# A minibinder for a cupin domain, one variant at a time

Let's begin with the surface our binder covers. It belongs to a cupin domain-containing protein from Synechococcales, and it brings together strands, neighbouring loops and a stretch of helix. Facing it is a minibinder of 85 residues.

Here is the target: MTCARIVTPSQRPAPNRVAGFDIQALISGDEAQAFEAFYTSGNNGTGPAPHCHPWDETFFVIRGPVVFGLGHQEQPIEAGTLLHVPGGERHWWRFEVEGEFLSFTSGRQAAAMYRDLATLRADAPKSEYRAVAIRHGQQARPT

And here is our starting design: GIPKTKTIKVRYRGYKVSVKIKAKGSSFDVIAKKEDDTKVSKDLLEQITETIEDAVEDYLKQNGVNKKVKAKAKSGKNDATATVN

Computed backbone of the complex, before any changes:
Amino acid sequence: MTCARIVTPSQRPAPNRVAGFDIQALISGDEAQAFEAFYTSGNNGTGPAPHCHPWDETFFVIRGPVVFGLGHQEQPIEAGTLLHVPGGERHWWRFEVEGEFLSFTSGRQAAAMYRDLATLRADAPKSEYRAVAIRHGQQARPT
Amino acid sequence: GIPKTKTIKVRYRGYKVSVKIKAKGSSFDVIAKKEDDTKVSKDLLEQITETIEDAVEDYLKQNGVNKKVKAKAKSGKNDATATVN
Repeated sequence: MTCARIVTPSQRPAPNRVAGFDIQALISGDEAQAFEAFYTSGNNGTGPAPHCHPWDETFFVIRGPVVFGLGHQEQPIEAGTLLHVPGGERHWWRFEVEGEFLSFTSGRQAAAMYRDLATLRADAPKSEYRAVAIRHGQQARPT
Repeated sequence: GIPKTKTIKVRYRGYKVSVKIKAKGSSFDVIAKKEDDTKVSKDLLEQITETIEDAVEDYLKQNGVNKKVKAKAKSGKNDATATVN
């Protein structure tokens, strides 16, 4: 059963720590009919390897700059900027300085993937992270 | 037709790579060179290599060529070559 939600900063769930940065699932799983929503934060050069997945992903930078990669180019993105990545397109991000963004993913696959990724040690090889992500439909490159 | 020679700039994690693509009839020679001599970890090298593959595949696709690209970095050097299938 789903109902309207207000998620204040103090009500955010414990983060999933993925490869050194934090992801908090704000609306996810059975609460989500069309999309899931996440609050992501990081620092110290952390960020995922480049990837693609079948779902759309939209980012809104809260505290920047955050470096975003699209295809094979990257650039710093300032707070207040929205980025939309259609399903299948290669992307990544990197927190060179303290940064925060909201993200929205279509469908209901991303939160489950993040929970699985968070079971890995921070220093696990990238191949191990990739193997977990593949089970959820996230790949290193477009097909 | 596709140009005889093309250079693509690839950027990943602050690294810049120049990728030169030479058309040779129905095949392609691809040489990629990192613009500085900074050593990178094995994982980072793999990610740069995959980014090169993506850039070359996108370029070829934009020019009507739907081929897969596999890049391989040479040990101890600043360059990589790619196989286009």

On the target, the strands contribute Q73, E74, W92 and R94, and the helix K126 and R130. The loops supply A49, P50, G71, H72, R90 and the run from A140 to T143.

Every structure and every effect on binding here is computed rather than measured. We compare each variant with the best design so far, which I call the current lead.

## Y12I + A55S

The Y12I + A55S variant is predicted to lose affinity relative to the start. It trades an aromatic ring on the binder's first strand for a branched side chain and adds a hydroxyl to its helix. Neither design can be placed reliably on the target, so contacts cannot explain the loss. We keep the start.

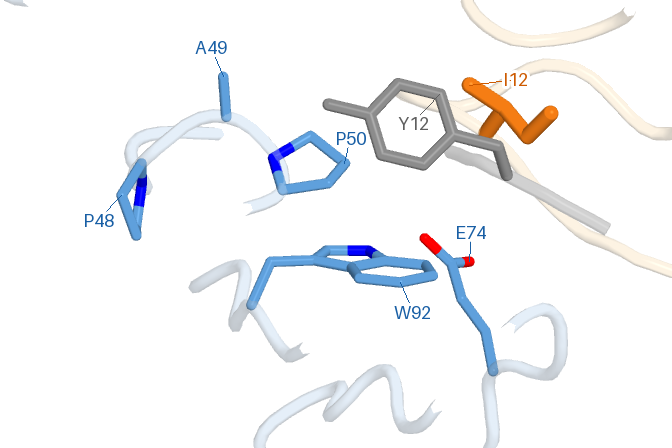
Y12I, with the old side chain in gray, the new one in orange, and target residues P48, A49, P50, E74 and W92 in blue. Here and below, any dashes link polar atoms that lie close in one sampled model; only those that persist from model to model count as bonds in the text.

## K34L + D54V

Computationally, the binder carrying K34L + D54V binds better than the current lead. We now have a credible complex, in which V54 on the binder's helix rests against target G71 and R90. L34, on the third strand, makes no consistent contact. A small nonpolar group plausibly suits the glycine and the arginine's hydrocarbon stem, but we cannot separate the changes. Both go forward.

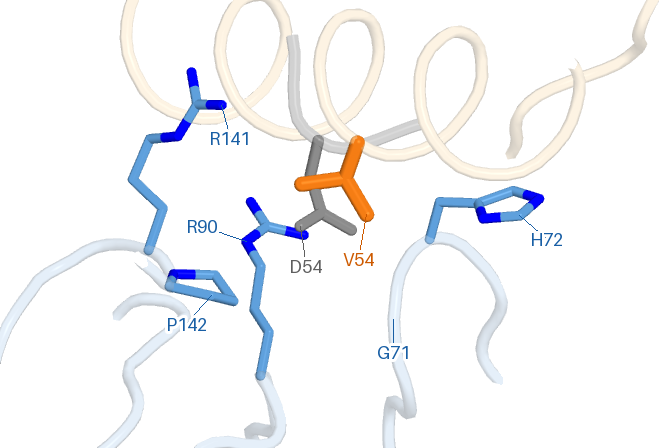
D54V beside target G71, H72, R90, R141 and P142.

## D58K

Introducing D58K is expected to lower binding. In the current lead, this helix aspartate lies against target H72 and hydrogen-bonds to it. With lysine, the binder's placement becomes uncertain. Reversing the charge probably costs that bond, and a positive group may be unwelcome near target R90. D58 stays.

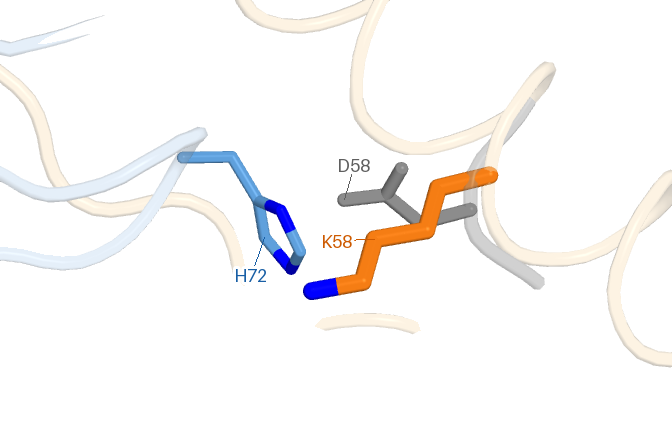
D58K beside target H72.

## K9I

The predicted consequence of K9I is essentially preserved binding. This first-strand residue hydrogen-bonds to target Q73 through its backbone, and isoleucine does the same. A backbone bond can survive a very different side chain, which likely explains the tolerance. With no clear gain, we keep K9.

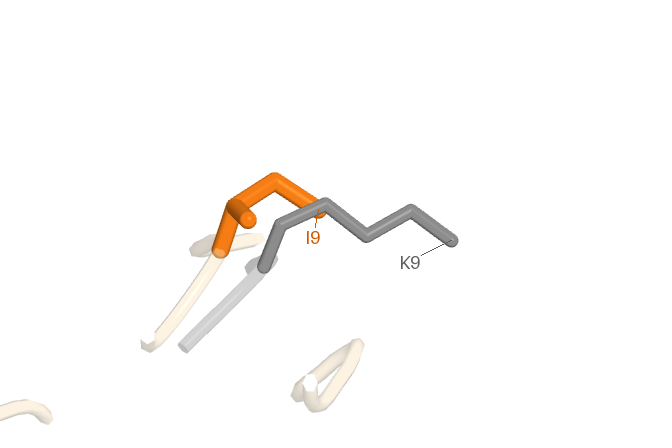
K9I, with no target residue near enough to be drawn.

## V54E + K77G

The V54E + K77G variant is predicted to lose a great deal of affinity. Binder V54 sits against target G71 and R90, while K77, in a binder loop, has no stable partner; the variant no longer docks convincingly. I suspect the loss of the nonpolar contact, although glycine could also loosen the loop. Neither change is kept.

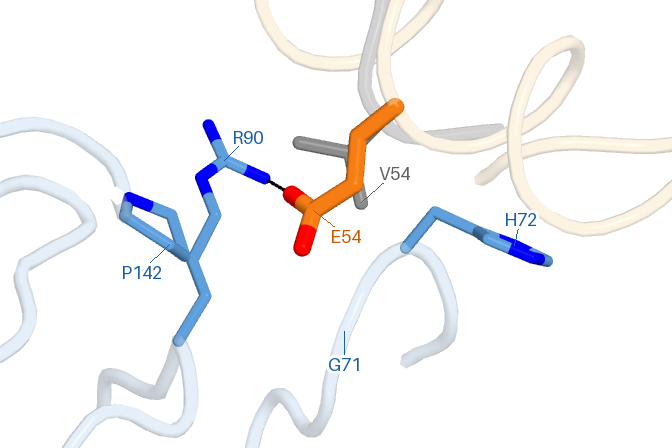
V54E with target G71, H72, R90 and P142.

## Y12N

In the computation, the binder carrying Y12N binds far less favorably than the current lead. The tyrosine on its first strand lies against target P50 and W92, and with asparagine no dependable complex emerges. Proline and tryptophan offer ring surfaces that suit an aromatic partner, and a short polar amide presumably cannot cover them. Y12 stays.

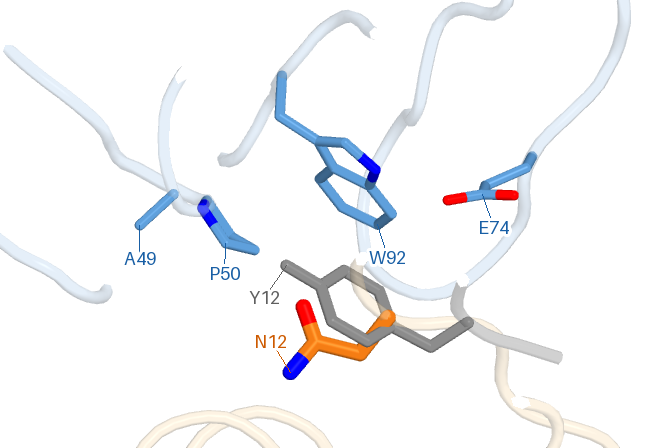
Y12N with target A49, P50, E74 and W92.

## E46R + E53G

Introducing E46R + E53G is expected to lower binding sharply. Both helix glutamates form salt bridges, E46 with target R130 and E53 with target R141, against which it also rests. The variant has no well-defined position on the target. Arginine may repel R130, while glycine removes a side chain and tends to destabilize helices. Either could be responsible, and we drop both.

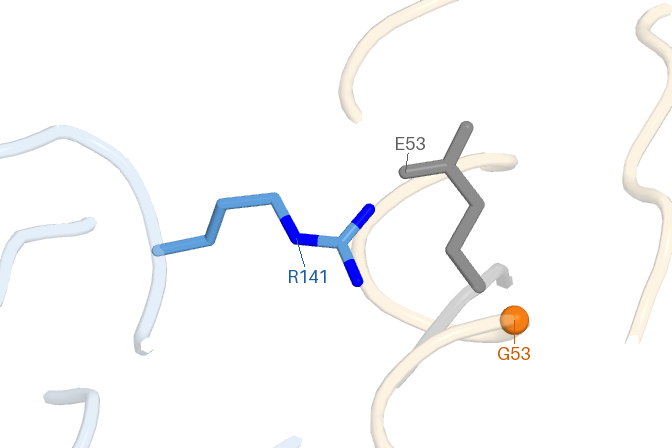
E53G near target R141, with the variant superimposed on the earlier design's pose.

## L44D

For L44D, the predicted consequence is greatly strengthened binding. The helix leucine has no lasting target contact, and the aspartate only grazes target K126, whose contact with binder D43 disappears. Farther away, binder R11 gains a backbone-to-backbone hydrogen bond with target H72 and settles against Q73 and E74.

The local contact seems too light to explain so much. An acid may suit this positive neighbourhood and help the strand seat itself. D44 joins the current lead.

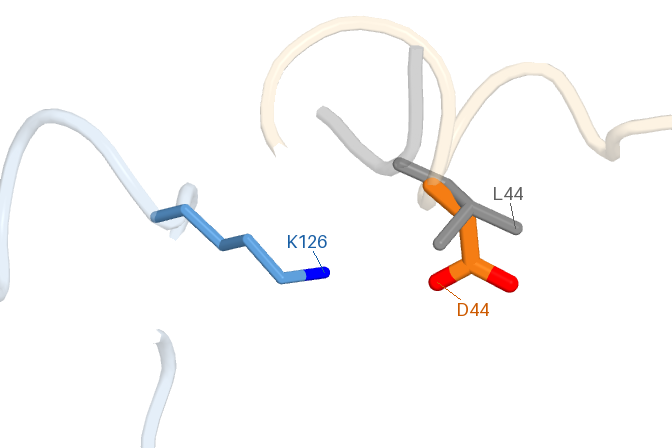
L44D beside target K126.

## I48V + A55F

The I48V + A55F variant is predicted to gain affinity. Both positions are on the binder's helix, and 48 has no regular target partner before or after. At 55, alanine reaches only target H72, whereas phenylalanine reaches P50, H72, R90 and W92.

Elsewhere, binder I8 meets target H72, binder R11 exchanges its packing against target E74 for a backbone pairing, and binder E50 gains a salt bridge to target R141. Binder V10 eases away from H72, and G14 loses its backbone bond to E74. Filling a ring-lined hollow is the tempting explanation, but A55F is never tested alone. We carry both changes forward.

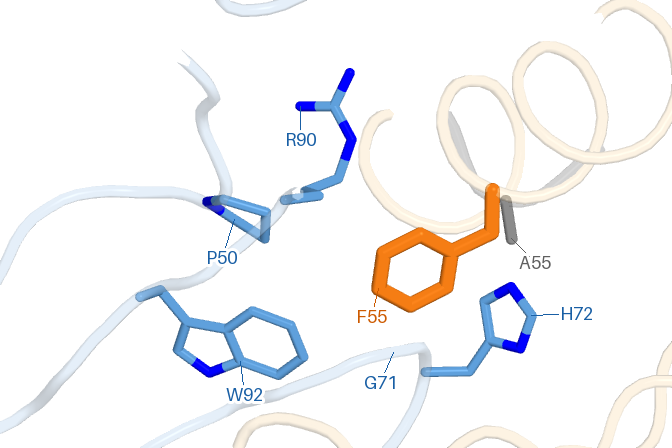
A55F among target P50, G71, H72, R90 and W92, with the old binder superimposed on the new pose.

## E57D + D58E

Computationally, the binder carrying E57D + D58E binds much worse than the current lead. Before the swap, helix residue E57 forms a salt bridge with target R141 and touches P142, while D58 now pairs with target R90. Afterwards, the complex is poorly defined. The charges are unchanged, so reach is the likely issue: one acid is a carbon shorter, the other a carbon longer. We keep the original pair.

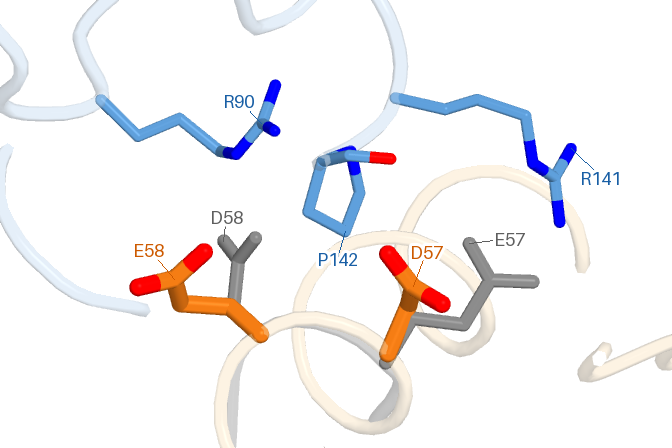
E57D + D58E near target R90, R141 and P142, with the variant overlaid on the earlier design's pose.

## E50Y + E57A

Introducing E50Y + E57A lowers predicted binding steeply. On the binder's helix, E50 gives up salt bridges to target R130 and R141, and E57 its bridge to R141. The tyrosine does lie against target R130, A140 and R141, hydrogen-bonding to the last, and the alanine still touches P142. Binder V54, however, loses contact with R141. Apparently these neutral contacts cannot replace charge pairing, and we take neither change.

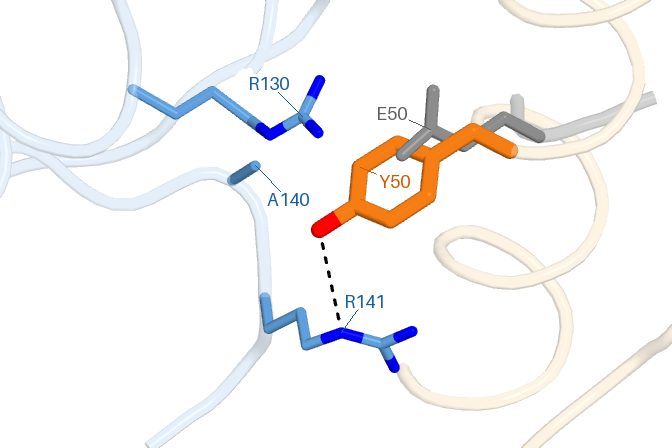
E50Y with target R130, A140 and R141.

## T51I

The modelled consequence of T51I is weakened binding. This helix threonine just brushes target P50, whereas isoleucine presses against P50 and W92, and binder E50 gains a salt bridge to target K126. But look at the neighbours: binder Y12 and F55 both lose contact with P50. The larger side chain seems to crowd the aromatic rings off that proline. T51 stays.

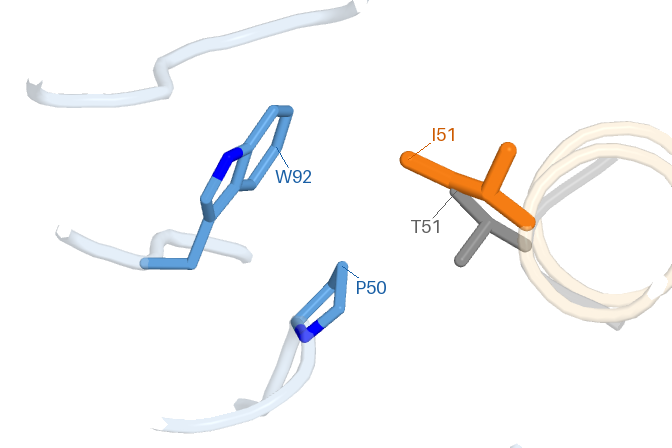
T51I beside target P50 and W92.

## V10F

The V10F variant is expected to lose affinity. On the first strand, phenylalanine turns a marginal contact with target H72 into a fuller one. Binder G14 also regains its backbone bond to target E74, and binder E53 and E57 settle against target R141.

In exchange, binder K9 loses its backbone bond to target Q73, and R11 loses both its contact with Q73 and its backbone pairing with E74. The bulk may disturb the strand's alignment, outweighing the gains. We keep valine.

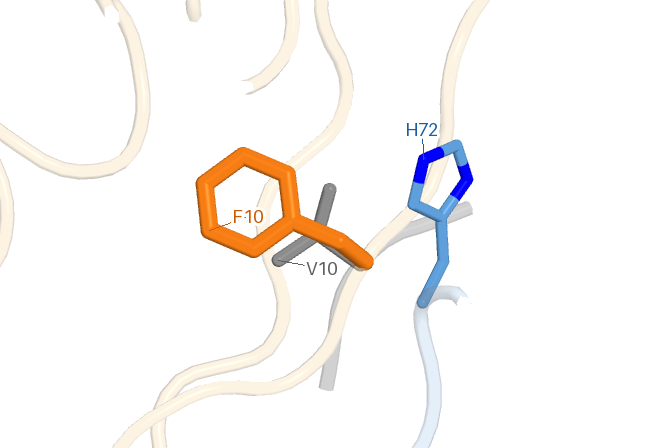
V10F beside target H72.

## V10T

By computation, the binder carrying V10T binds far more weakly than the current lead. Valine only skims target H72, yet with the similarly shaped threonine the binder cannot be positioned with confidence. That light contact does not explain the loss. Taken with V10F, it suggests that the strand needs a compact nonpolar residue here, perhaps to support the binder's own fold. Again, valine stays.

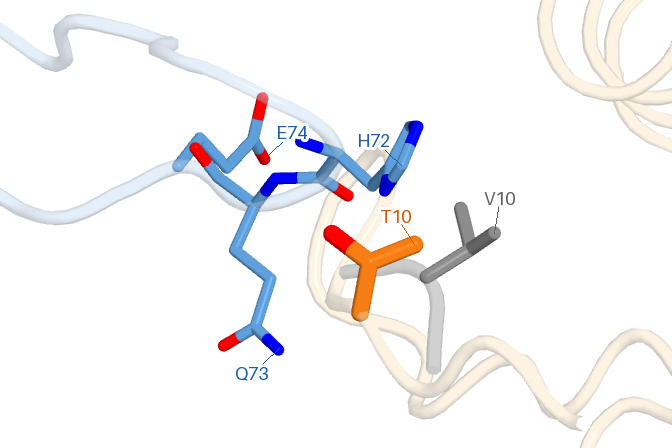
V10T near target H72, Q73 and E74, with the variant superimposed on the earlier design's pose.

## Q47L

Introducing Q47L is predicted to leave binding about where it is. The helix glutamine hydrogen-bonds to target K126. Leucine leans against that lysine instead, while binder E46 and E50 gain salt bridges to it. The exchanges appear to balance, and the current lead keeps Q47.

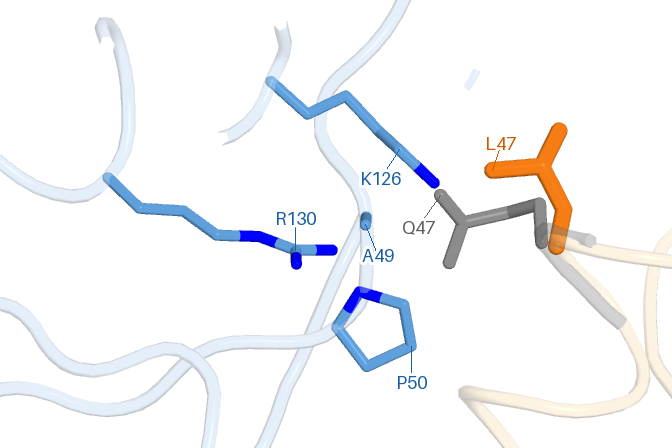
Q47L with target A49, P50, K126 and R130.

## G14V + E50D

For G14V + E50D, the computed consequence is severely weakened binding. G14, in a binder loop, is at the edge of contact with target E74, and helix residue E50 bridges target R130 and R141. The variant finds no convincing arrangement on the target. Aspartate may be too short to span the arginines, or valine may strain a loop that relies on glycine's flexibility. Both are set aside.

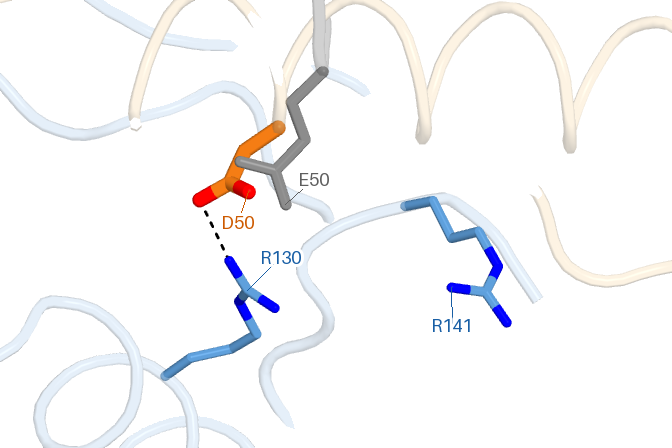
E50D beside target R130 and R141.

## T51S + D58A

The T51S + D58A variant is predicted to lose affinity. On the binder's helix, serine gives up threonine's faint contact with target P50, and alanine loses the salt bridge to target R90. The binder adopts a different pose, with A58 against target P65. The bridge may help set the orientation, though this pair cannot establish that. Neither change goes forward.

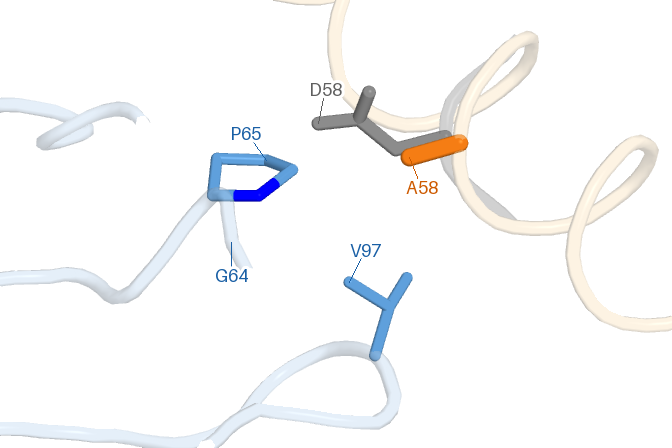
D58A near target G64, P65 and V97, with the old binder overlaid on the new pose.

## What this target wants from a binder

The best design overall carries K34L + L44D + I48V + D54V + A55F. It has a confidently modelled interface and is predicted to bind far better than the start.

Here is its sequence: GIPKTKTIKVRYRGYKVSVKIKAKGSSFDVIAKLEDDTKVSKDDLEQVTETIEVFVEDYLKQNGVNKKVKAKAKSGKNDATATVN

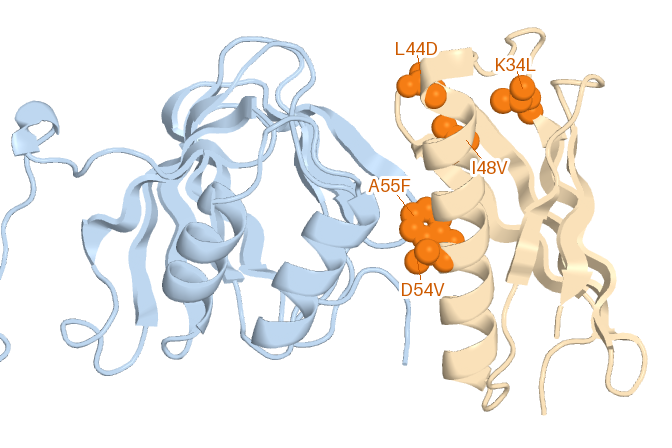
The whole final complex, with the target in pale blue, the binder in pale orange and side chains that differ from the start as orange spheres.

So what do the predictions favor? First, a binder strand and loop running along target H72 to E74, held by backbone hydrogen bonds from K9, R11 and R13. Position 9 tolerates isoleucine, while position 10 prefers valine to a bulkier or more polar residue.

Second, they favor a nonpolar centre: aromatic rings at binder positions 12 and 55 over target P50 and W92, valine at 54 against target R90, and a modest threonine at 51 that leaves the rings room.

Third, they favor an acidic helix facing the target's basic residues. Binder E50 pairs with R130 and R141, E53 and E57 with R141, and D58 with R90. Near target K126, aspartate does much better than leucine at binder position 44, while 47 accepts glutamine or leucine.

On this computed evidence, avoid removing or reversing those charges, and do not assume that aspartate and glutamate are interchangeable. Be wary, too, of extra bulk that wins a local contact at the expense of the aromatic packing or the strand's backbone bonds.